The target is RNA polymerase subunit Rpb4 from a Thermoplasmata archaeon.

Target sequence: MRTSQKEAEKLIKALMEHERITESLAFKIVEIWPTHEDDVKAIFAKERFTLKDDEIKDIIQKVADHEKTTKK

Starting nanobody, numbered sequentially along the chain: DVQLVESGGGLVNPGGSLRLSCAASGRTFGVILMGWFRQAPGKEREFVVAIRRSGKKYDAVSLEGRFTISRDNAKNTVYLQINSLRPEDTAVYYCASSSYYGSDDPKEESDFQYWGQGTLVTVSS

A model of the two together, with the target as the first chain:
């Protein structure tokens, strides 16, 4: 795991506050740890829905926020 | 950045009710926790209620269920319904939010990232 297990669990919980993010998708986000919009788009490429730009940016920001708490 | 603006405060008689509102603006899609704190004259700011985007609610046990939070995700707004108002409920009420998950029981100021300026509720004695 690229971050603490505790922070990974918090990131999963934060992501799953959004109805369309399944547990499987949340685990994939933690595994990939996306930093660019293209990474997020690839994670969701096979989903029946398309993320809006704001949604993609929120996922990147959430990953960055949870990385901040593990490094500081 | 998220900005929070409270409204609905005012003067009310004991036993009355008030509904406070908190409108969020800015990067609001990512906000997953919103809540209310209050600070009475001469006291420390204390937790009142909070609600997650999913609808999960947290309340201060000492307030005996007189404080009800609800959330309208489409309007990025939370509401605080205060019933059976007492003189000790006189305080400045602050809205707070977080885009970070934090604790499983998020009742501390450190669980919240962004804060409003507050709205005054005065219960006449």
């Amino acid at each position: 795991m690229r971050t603490s297990q505790k922070e990974a669990e918090k990131l999963i919980k934060a992501l799953m506050e959004h109805e369309r993010i399944t547990e499987s998708l949340a685990f994939k986000i933690v595994e990939i740890w996306p930093t660019h919009e293209d990474d997020v788009k690839a994670i969701f490429a096979k989903e029946r829905f398309t993320l809006k730009d704001d949604e993609i940016k929120d996922i990147i920001q959430k990953v960055a926020d949870h990385e901040k708490t593990t490094k500081k | 950045d998220v900005q929070l603006v409270e409204s609905g405060g005012g003067l009310v008689n004991p036993g009355g009710s008030l509904r406070l509102s908190c409108a969020a603006s800015g990067r609001t899609f990512g906000v997953i926790l919103m809540g209310w704190f209050r600070q009475a004259p001469g006291k420390e700011r204390e937790f009142v209620v909070a609600i997650r985007r999913s609808g999960k609610k947290y309340d201060a046990v000492s307030l005996e269920g007189r404080f009800t939070i609800s959330r309208d995700n489409a309007k990025n707004t939370v509401y605080l319904q205060i019933n059976s108002l007492r003189p000790e409920d006189t305080a400045v009420y602050y809205c707070a939010s977080s885009s970070y998950y934090g604790s499983d029981d998020p009742k501390e100021e450190s669980d919240f990232q962004y804060w409003g300026q507050g709205t005054l509720v005065t219960v006449s004695s």

All structures and effects on binding described here are computed estimates, with no experimental test behind them.

What does Tyr101Glu do in the nanobody's CDR3?

Result: The candidate comes out behind the starting design in the prediction. Tyr101 lies against Lys10, Lys13 and Ala14 on a target helix, whereas the glutamate version cannot be placed reliably. A negative charge might seem suited to lysines, but the ring's broad contact with their carbon chains and with alanine probably matters more.

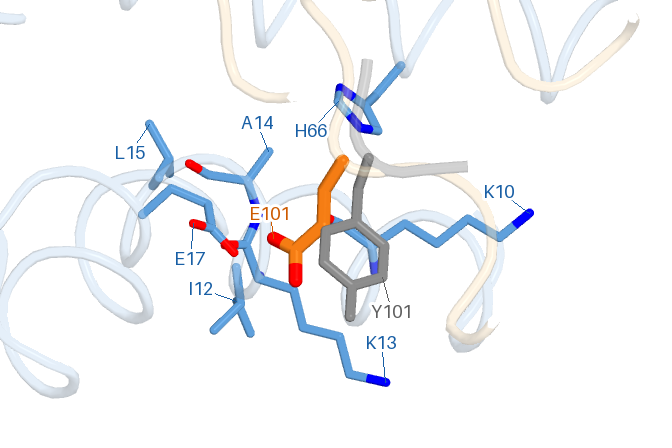
Tyr101Glu overlaid on the parent's pose near target Lys10, Lys13 and Ala14, with the old side chain gray, the new one orange and target residues blue. Here and below, any dashes link polar atoms that lie close in one sampled model; only those that persist from model to model count as bonds in the text.

How does Phe29Val in CDR1 fare?

Result: It comes out far ahead in the prediction and becomes the parent sequence. Phenylalanine touches the target's His18, Glu55 and Asp58. Valine keeps Glu55 and Asp58, gives up His18 and reaches Asp54. Elsewhere in the binder, Ile32 now meets His18, and Tyr100 hydrogen-bonds to the target's Asp65. Removing the bulky ring may let the loops settle more closely against the target.

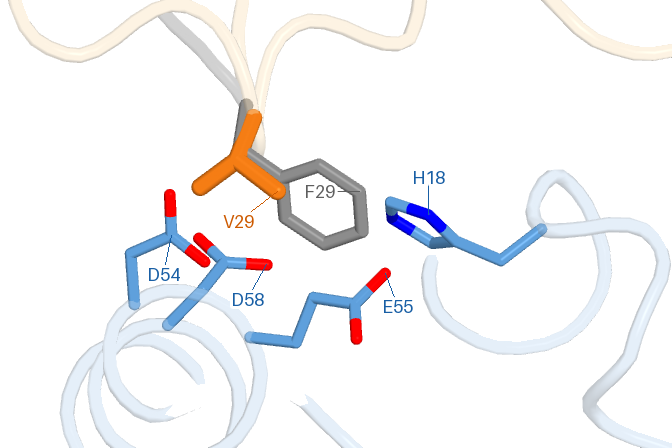
Phe29Val beside target His18, Asp54, Glu55 and Asp58.

What happens with Ser54Tyr in CDR2?

Result: The prediction puts this candidate far behind the parent sequence. Ser54 hydrogen-bonds to the target's Glu17 through both backbone and side chain, while the tyrosine version has no dependable binding arrangement. Tyrosine also has a hydroxyl, but carries it on a long ring, probably too far out to preserve that geometry.

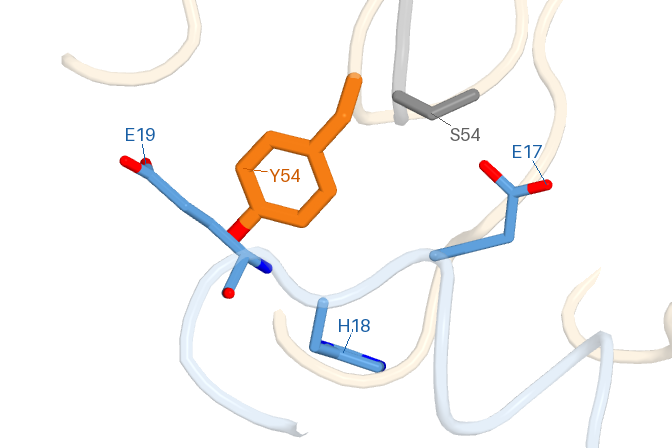
Ser54Tyr overlaid on the parent's pose near target Glu17, His18 and Glu19.

And Arg53Gln, one position earlier?

Result: This candidate comes out far behind in the prediction. Arg53 rests against the target's Glu17 and hydrogen-bonds to His18, a loop residue that it also lies along. With glutamine, the complex becomes uncertain. Glutamine can form hydrogen bonds, but it is shorter and lacks the positive charge that likely suits the neighborhood of Glu17.

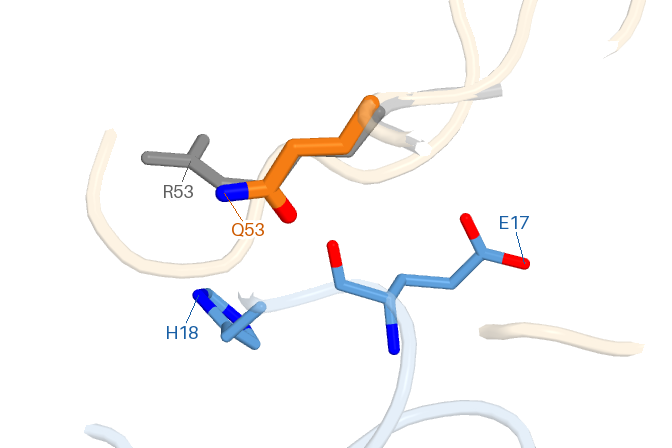
Arg53Gln overlaid on the parent's pose near target Glu17 and His18.

What is the effect of Asp104Ala in CDR3?

Result: The candidate falls far behind in the prediction. Asp104 forms a salt bridge with the target's Lys13, which alanine's methyl group cannot do, and no convincing placement emerges without it. The charge pair appears to help anchor CDR3.

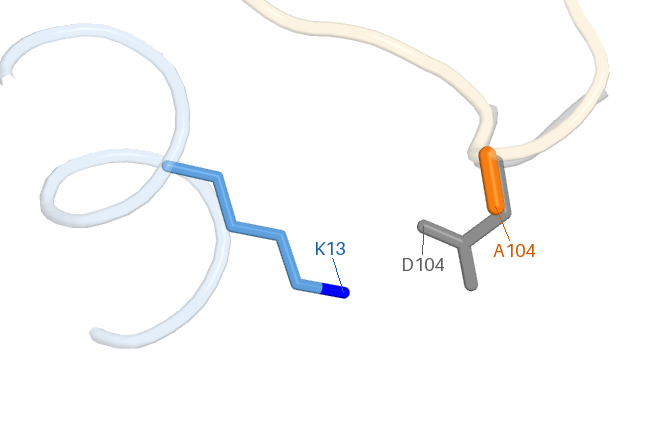
Asp104Ala overlaid on the parent's pose near target Lys13.

How does Arg53Val compare with the parent sequence?

Result: It comes out behind in the prediction. Valine still touches the target's Glu17 but loses arginine's contact and hydrogen bond with His18, and the binder's Ile32 loses His18 too. A short, nonpolar side chain seems able to do only part of arginine's job.

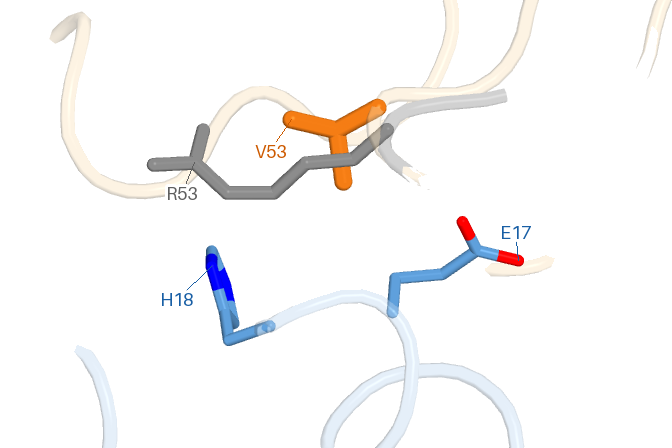
Arg53Val beside target Glu17 and His18.

Where does Ser54Asp land?

Result: Far behind the parent sequence in the prediction. Serine's hydrogen bonds to the target's Glu17 give way to an unresolved binding arrangement. Aspartate is fairly small, but its side chain normally cannot donate a hydrogen bond and would probably repel the glutamate.

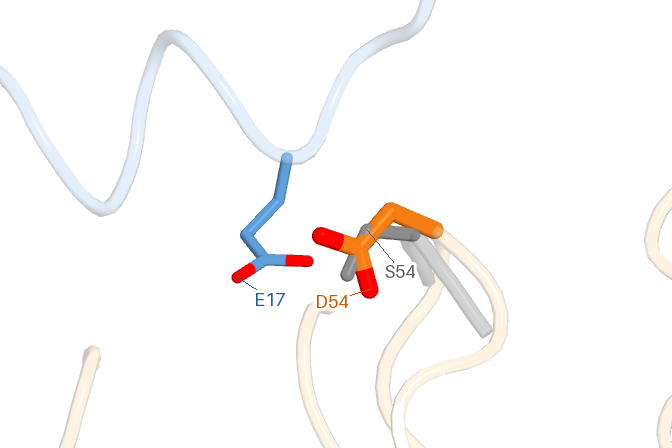
Ser54Asp overlaid on the parent's pose near target Glu17.

What does Val31Ile change in CDR1?

Result: The candidate comes out ahead in the prediction and is the new parent sequence, now carrying Val29 and Ile31. Neither valine nor isoleucine here touches the target consistently. Elsewhere, the binder's Tyr101 regains contact with Lys10, while Arg53 loses its hydrogen bond to His18. These contacts do not clearly explain the gain, though the extra carbon may subtly adjust the loop.

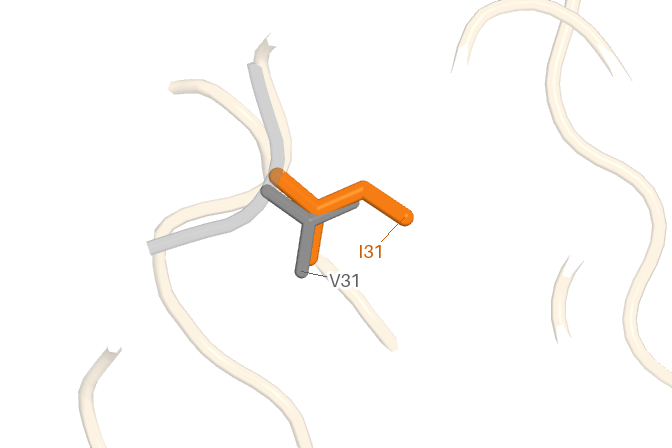
Val31Ile, with no target residue close enough to be drawn.

What about Gly30Phe next door?

Result: In the prediction it trails the parent sequence by a wide margin. The backbone of Gly30 hydrogen-bonds to Lys62 on a target helix, but with phenylalanine the nanobody's position is uncertain. A large ring may crowd this close approach, or the loop may need a backbone shape that glycine adopts more easily.

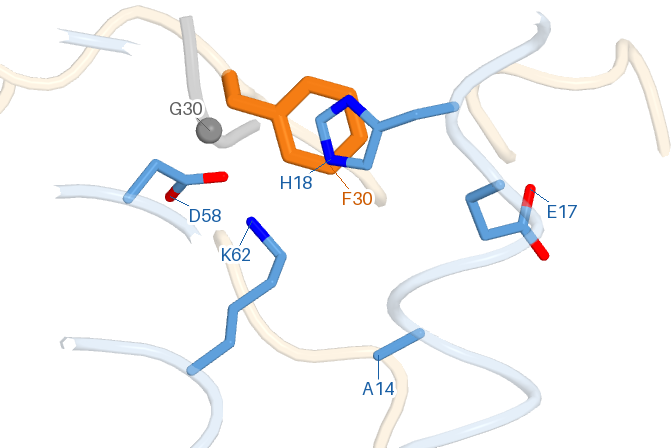
Gly30Phe overlaid on the parent's pose near target Ala14, Glu17, His18, Asp58 and Lys62.

How does Arg53Ser turn out?

Result: It comes out far behind in the prediction. Arginine lies against the target's Glu17 and His18, whereas serine only grazes Glu17. The parent sequence already lacks the hydrogen bond to His18, so arginine's value probably lies in its reach and charge, which glutamine, valine and serine all fail to match.

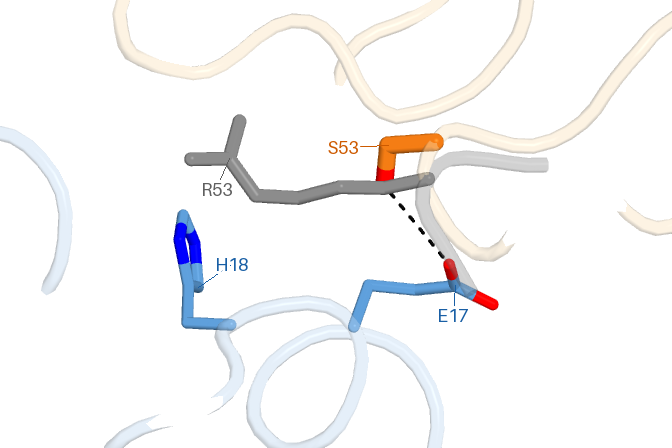
Arg53Ser beside target Glu17 and His18.

What follows from Ile32Met in CDR1?

Result: The prediction leaves this candidate far behind. Ile32 nestles against the target's Ala14, Glu17 and His18, and the methionine version yields no trustworthy complex. Methionine is also hydrophobic, but its longer, flexible chain may fill this spot less well than a compact, branched one.

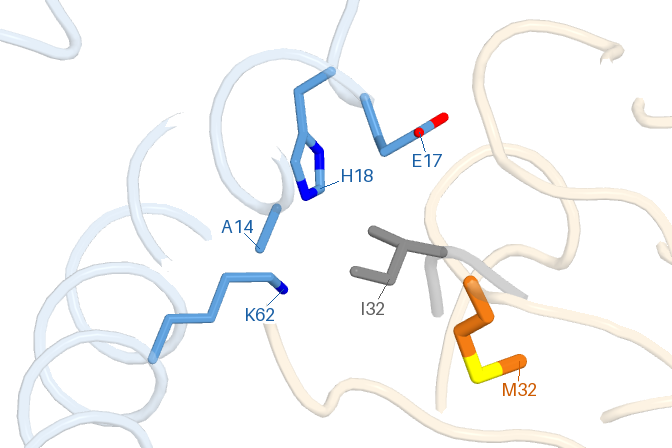
Ile32Met overlaid on the parent's pose near target Ala14, Glu17, His18 and Lys62.

And Ile32Leu at the same position?

Result: This candidate comes out far behind in the prediction. Isoleucine's fit against the target's Ala14, Glu17 and His18 again gives way to an uncertain placement. Leucine has the same atoms but branches one carbon farther from the backbone. Together with methionine, it suggests that this site needs a particular shape as well as hydrophobicity.

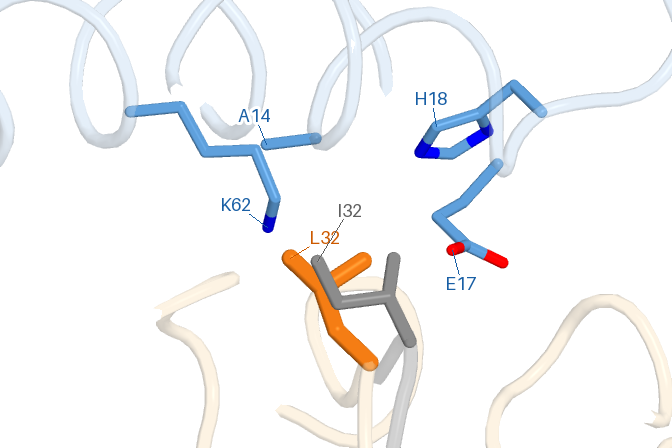
Ile32Leu beside target Ala14, Glu17, His18 and Lys62.

What does Tyr100Arg do in CDR3?

Result: It moves ahead in the prediction and joins Val29 and Ile31 in the parent sequence. By this stage, Tyr100 only brushes the target's Asp65 and His66. Arginine lies against Asp65 and forms a salt bridge with it. Trading a marginal contact for a complementary charge plausibly explains the gain.

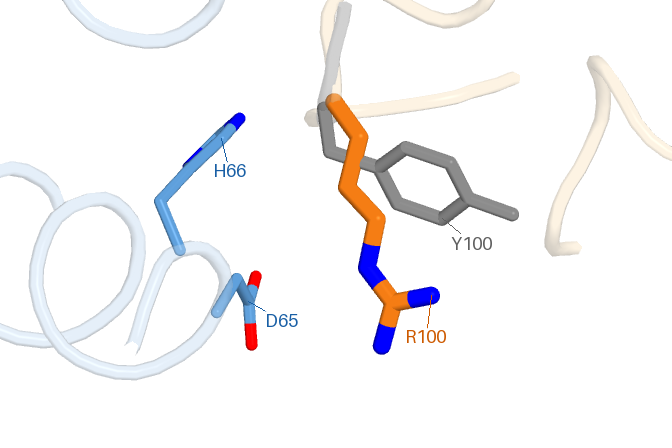
Tyr100Arg beside target Asp65 and His66.

How does Arg52Ile in CDR2 perform?

Result: The candidate ends up far behind in the prediction. Arg52 rests against the target's Glu17, and with isoleucine no reliable arrangement is found. Although the parent shows no salt bridge here, a long, positive side chain likely suits this acidic spot better than a short, nonpolar one.

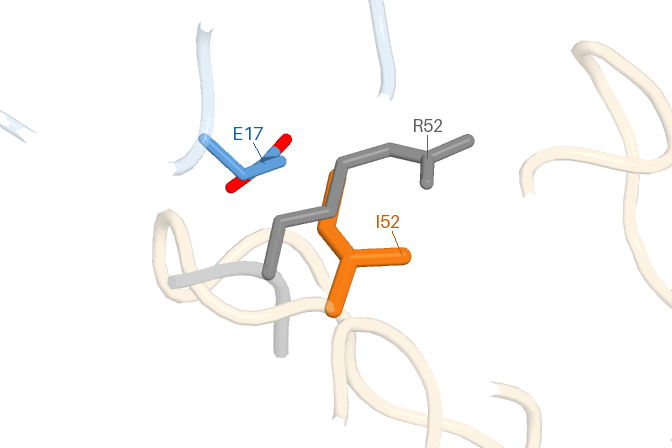
Arg52Ile beside target Glu17.

What does Ser54Tyr do now that Ile31 and Arg100 are present?

Result: Once more it comes out far behind in the prediction. Serine still hydrogen-bonds to the target's Glu17, and the tyrosine version again cannot be placed with confidence. The gains elsewhere do not appear to relax the need for a small hydrogen-bond donor here.

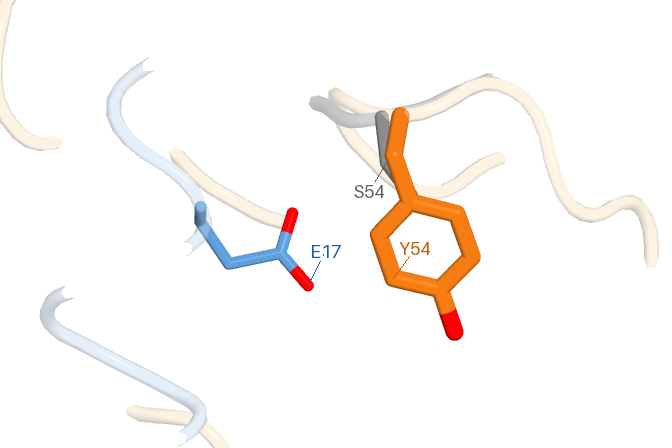
Ser54Tyr beside target Glu17.

Where does Val29Tyr in CDR1 stand?

Result: The prediction places it far behind the parent sequence. Valine sits against the target's Asp54 and Glu55, while tyrosine leaves the complex ill-defined. Since valine also does much better than the original phenylalanine, an aromatic ring is probably too bulky for this position.

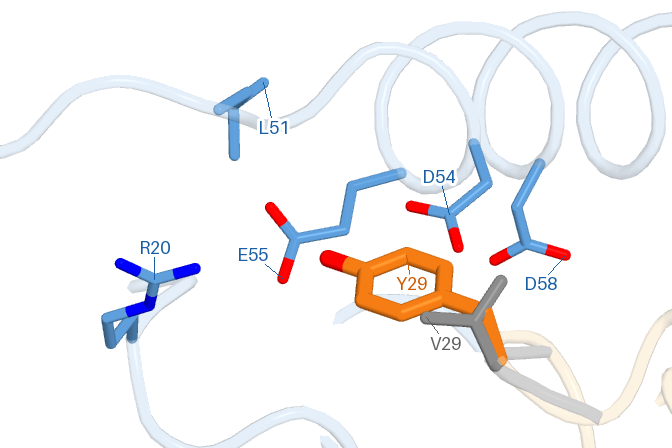
Val29Tyr overlaid on the parent's pose near target Arg20, Leu51, Asp54, Glu55 and Asp58.

The best design overall combines Phe29Val, Val31Ile and Tyr100Arg. It comes out far ahead of the starting nanobody in the prediction, with a confidently modeled interface.

Final sequence: DVQLVESGGGLVNPGGSLRLSCAASGRTVGIILMGWFRQAPGKEREFVVAIRRSGKKYDAVSLEGRFTISRDNAKNTVYLQINSLRPEDTAVYYCASSSRYGSDDPKEESDFQYWGQGTLVTVSS

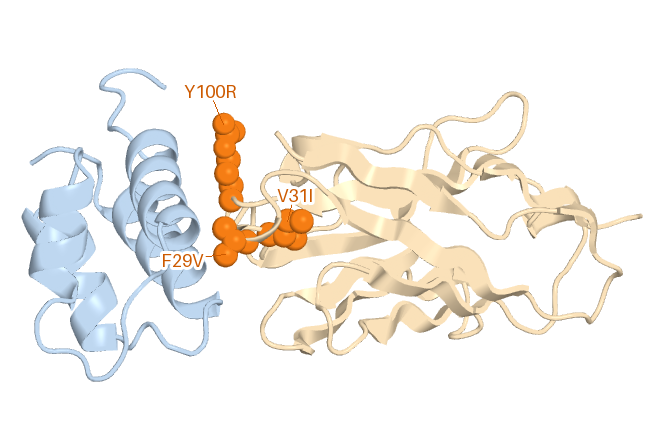
The whole final complex, with the target pale blue, the binder pale orange and the side chains that differ from the start shown as orange spheres.

What does this target want from a binder?

The predictions favor close complementarity around the target's Ala14, Glu17 and His18. The binder's Ile32 supplies a hydrophobic side chain branched near the backbone, Arg52 and Arg53 supply length and positive charge, and Ser54 supplies a small hydrogen-bond donor for Glu17. In CDR1, they favor compact Val29 against the target's Asp54 and Glu55, and Gly30, whose backbone bonds to Lys62, as does that of the binder's Ser99. Ile31 is preferred to valine, apparently for indirect reasons. In CDR3, they favor the aromatic Tyr101 across the target's Lys10, Lys13 and Ala14, flanked by charge pairs: Asp104 with Lys13, and Arg100 with Asp65.

The predictions disfavor aromatic rings at binder positions 29, 30 and 54, acidic side chains at 54 and 101, shorter neutral replacements for Arg52 or Arg53, and removal of the charge at 104. At position 32, even leucine and methionine are predicted to be poor substitutes for isoleucine.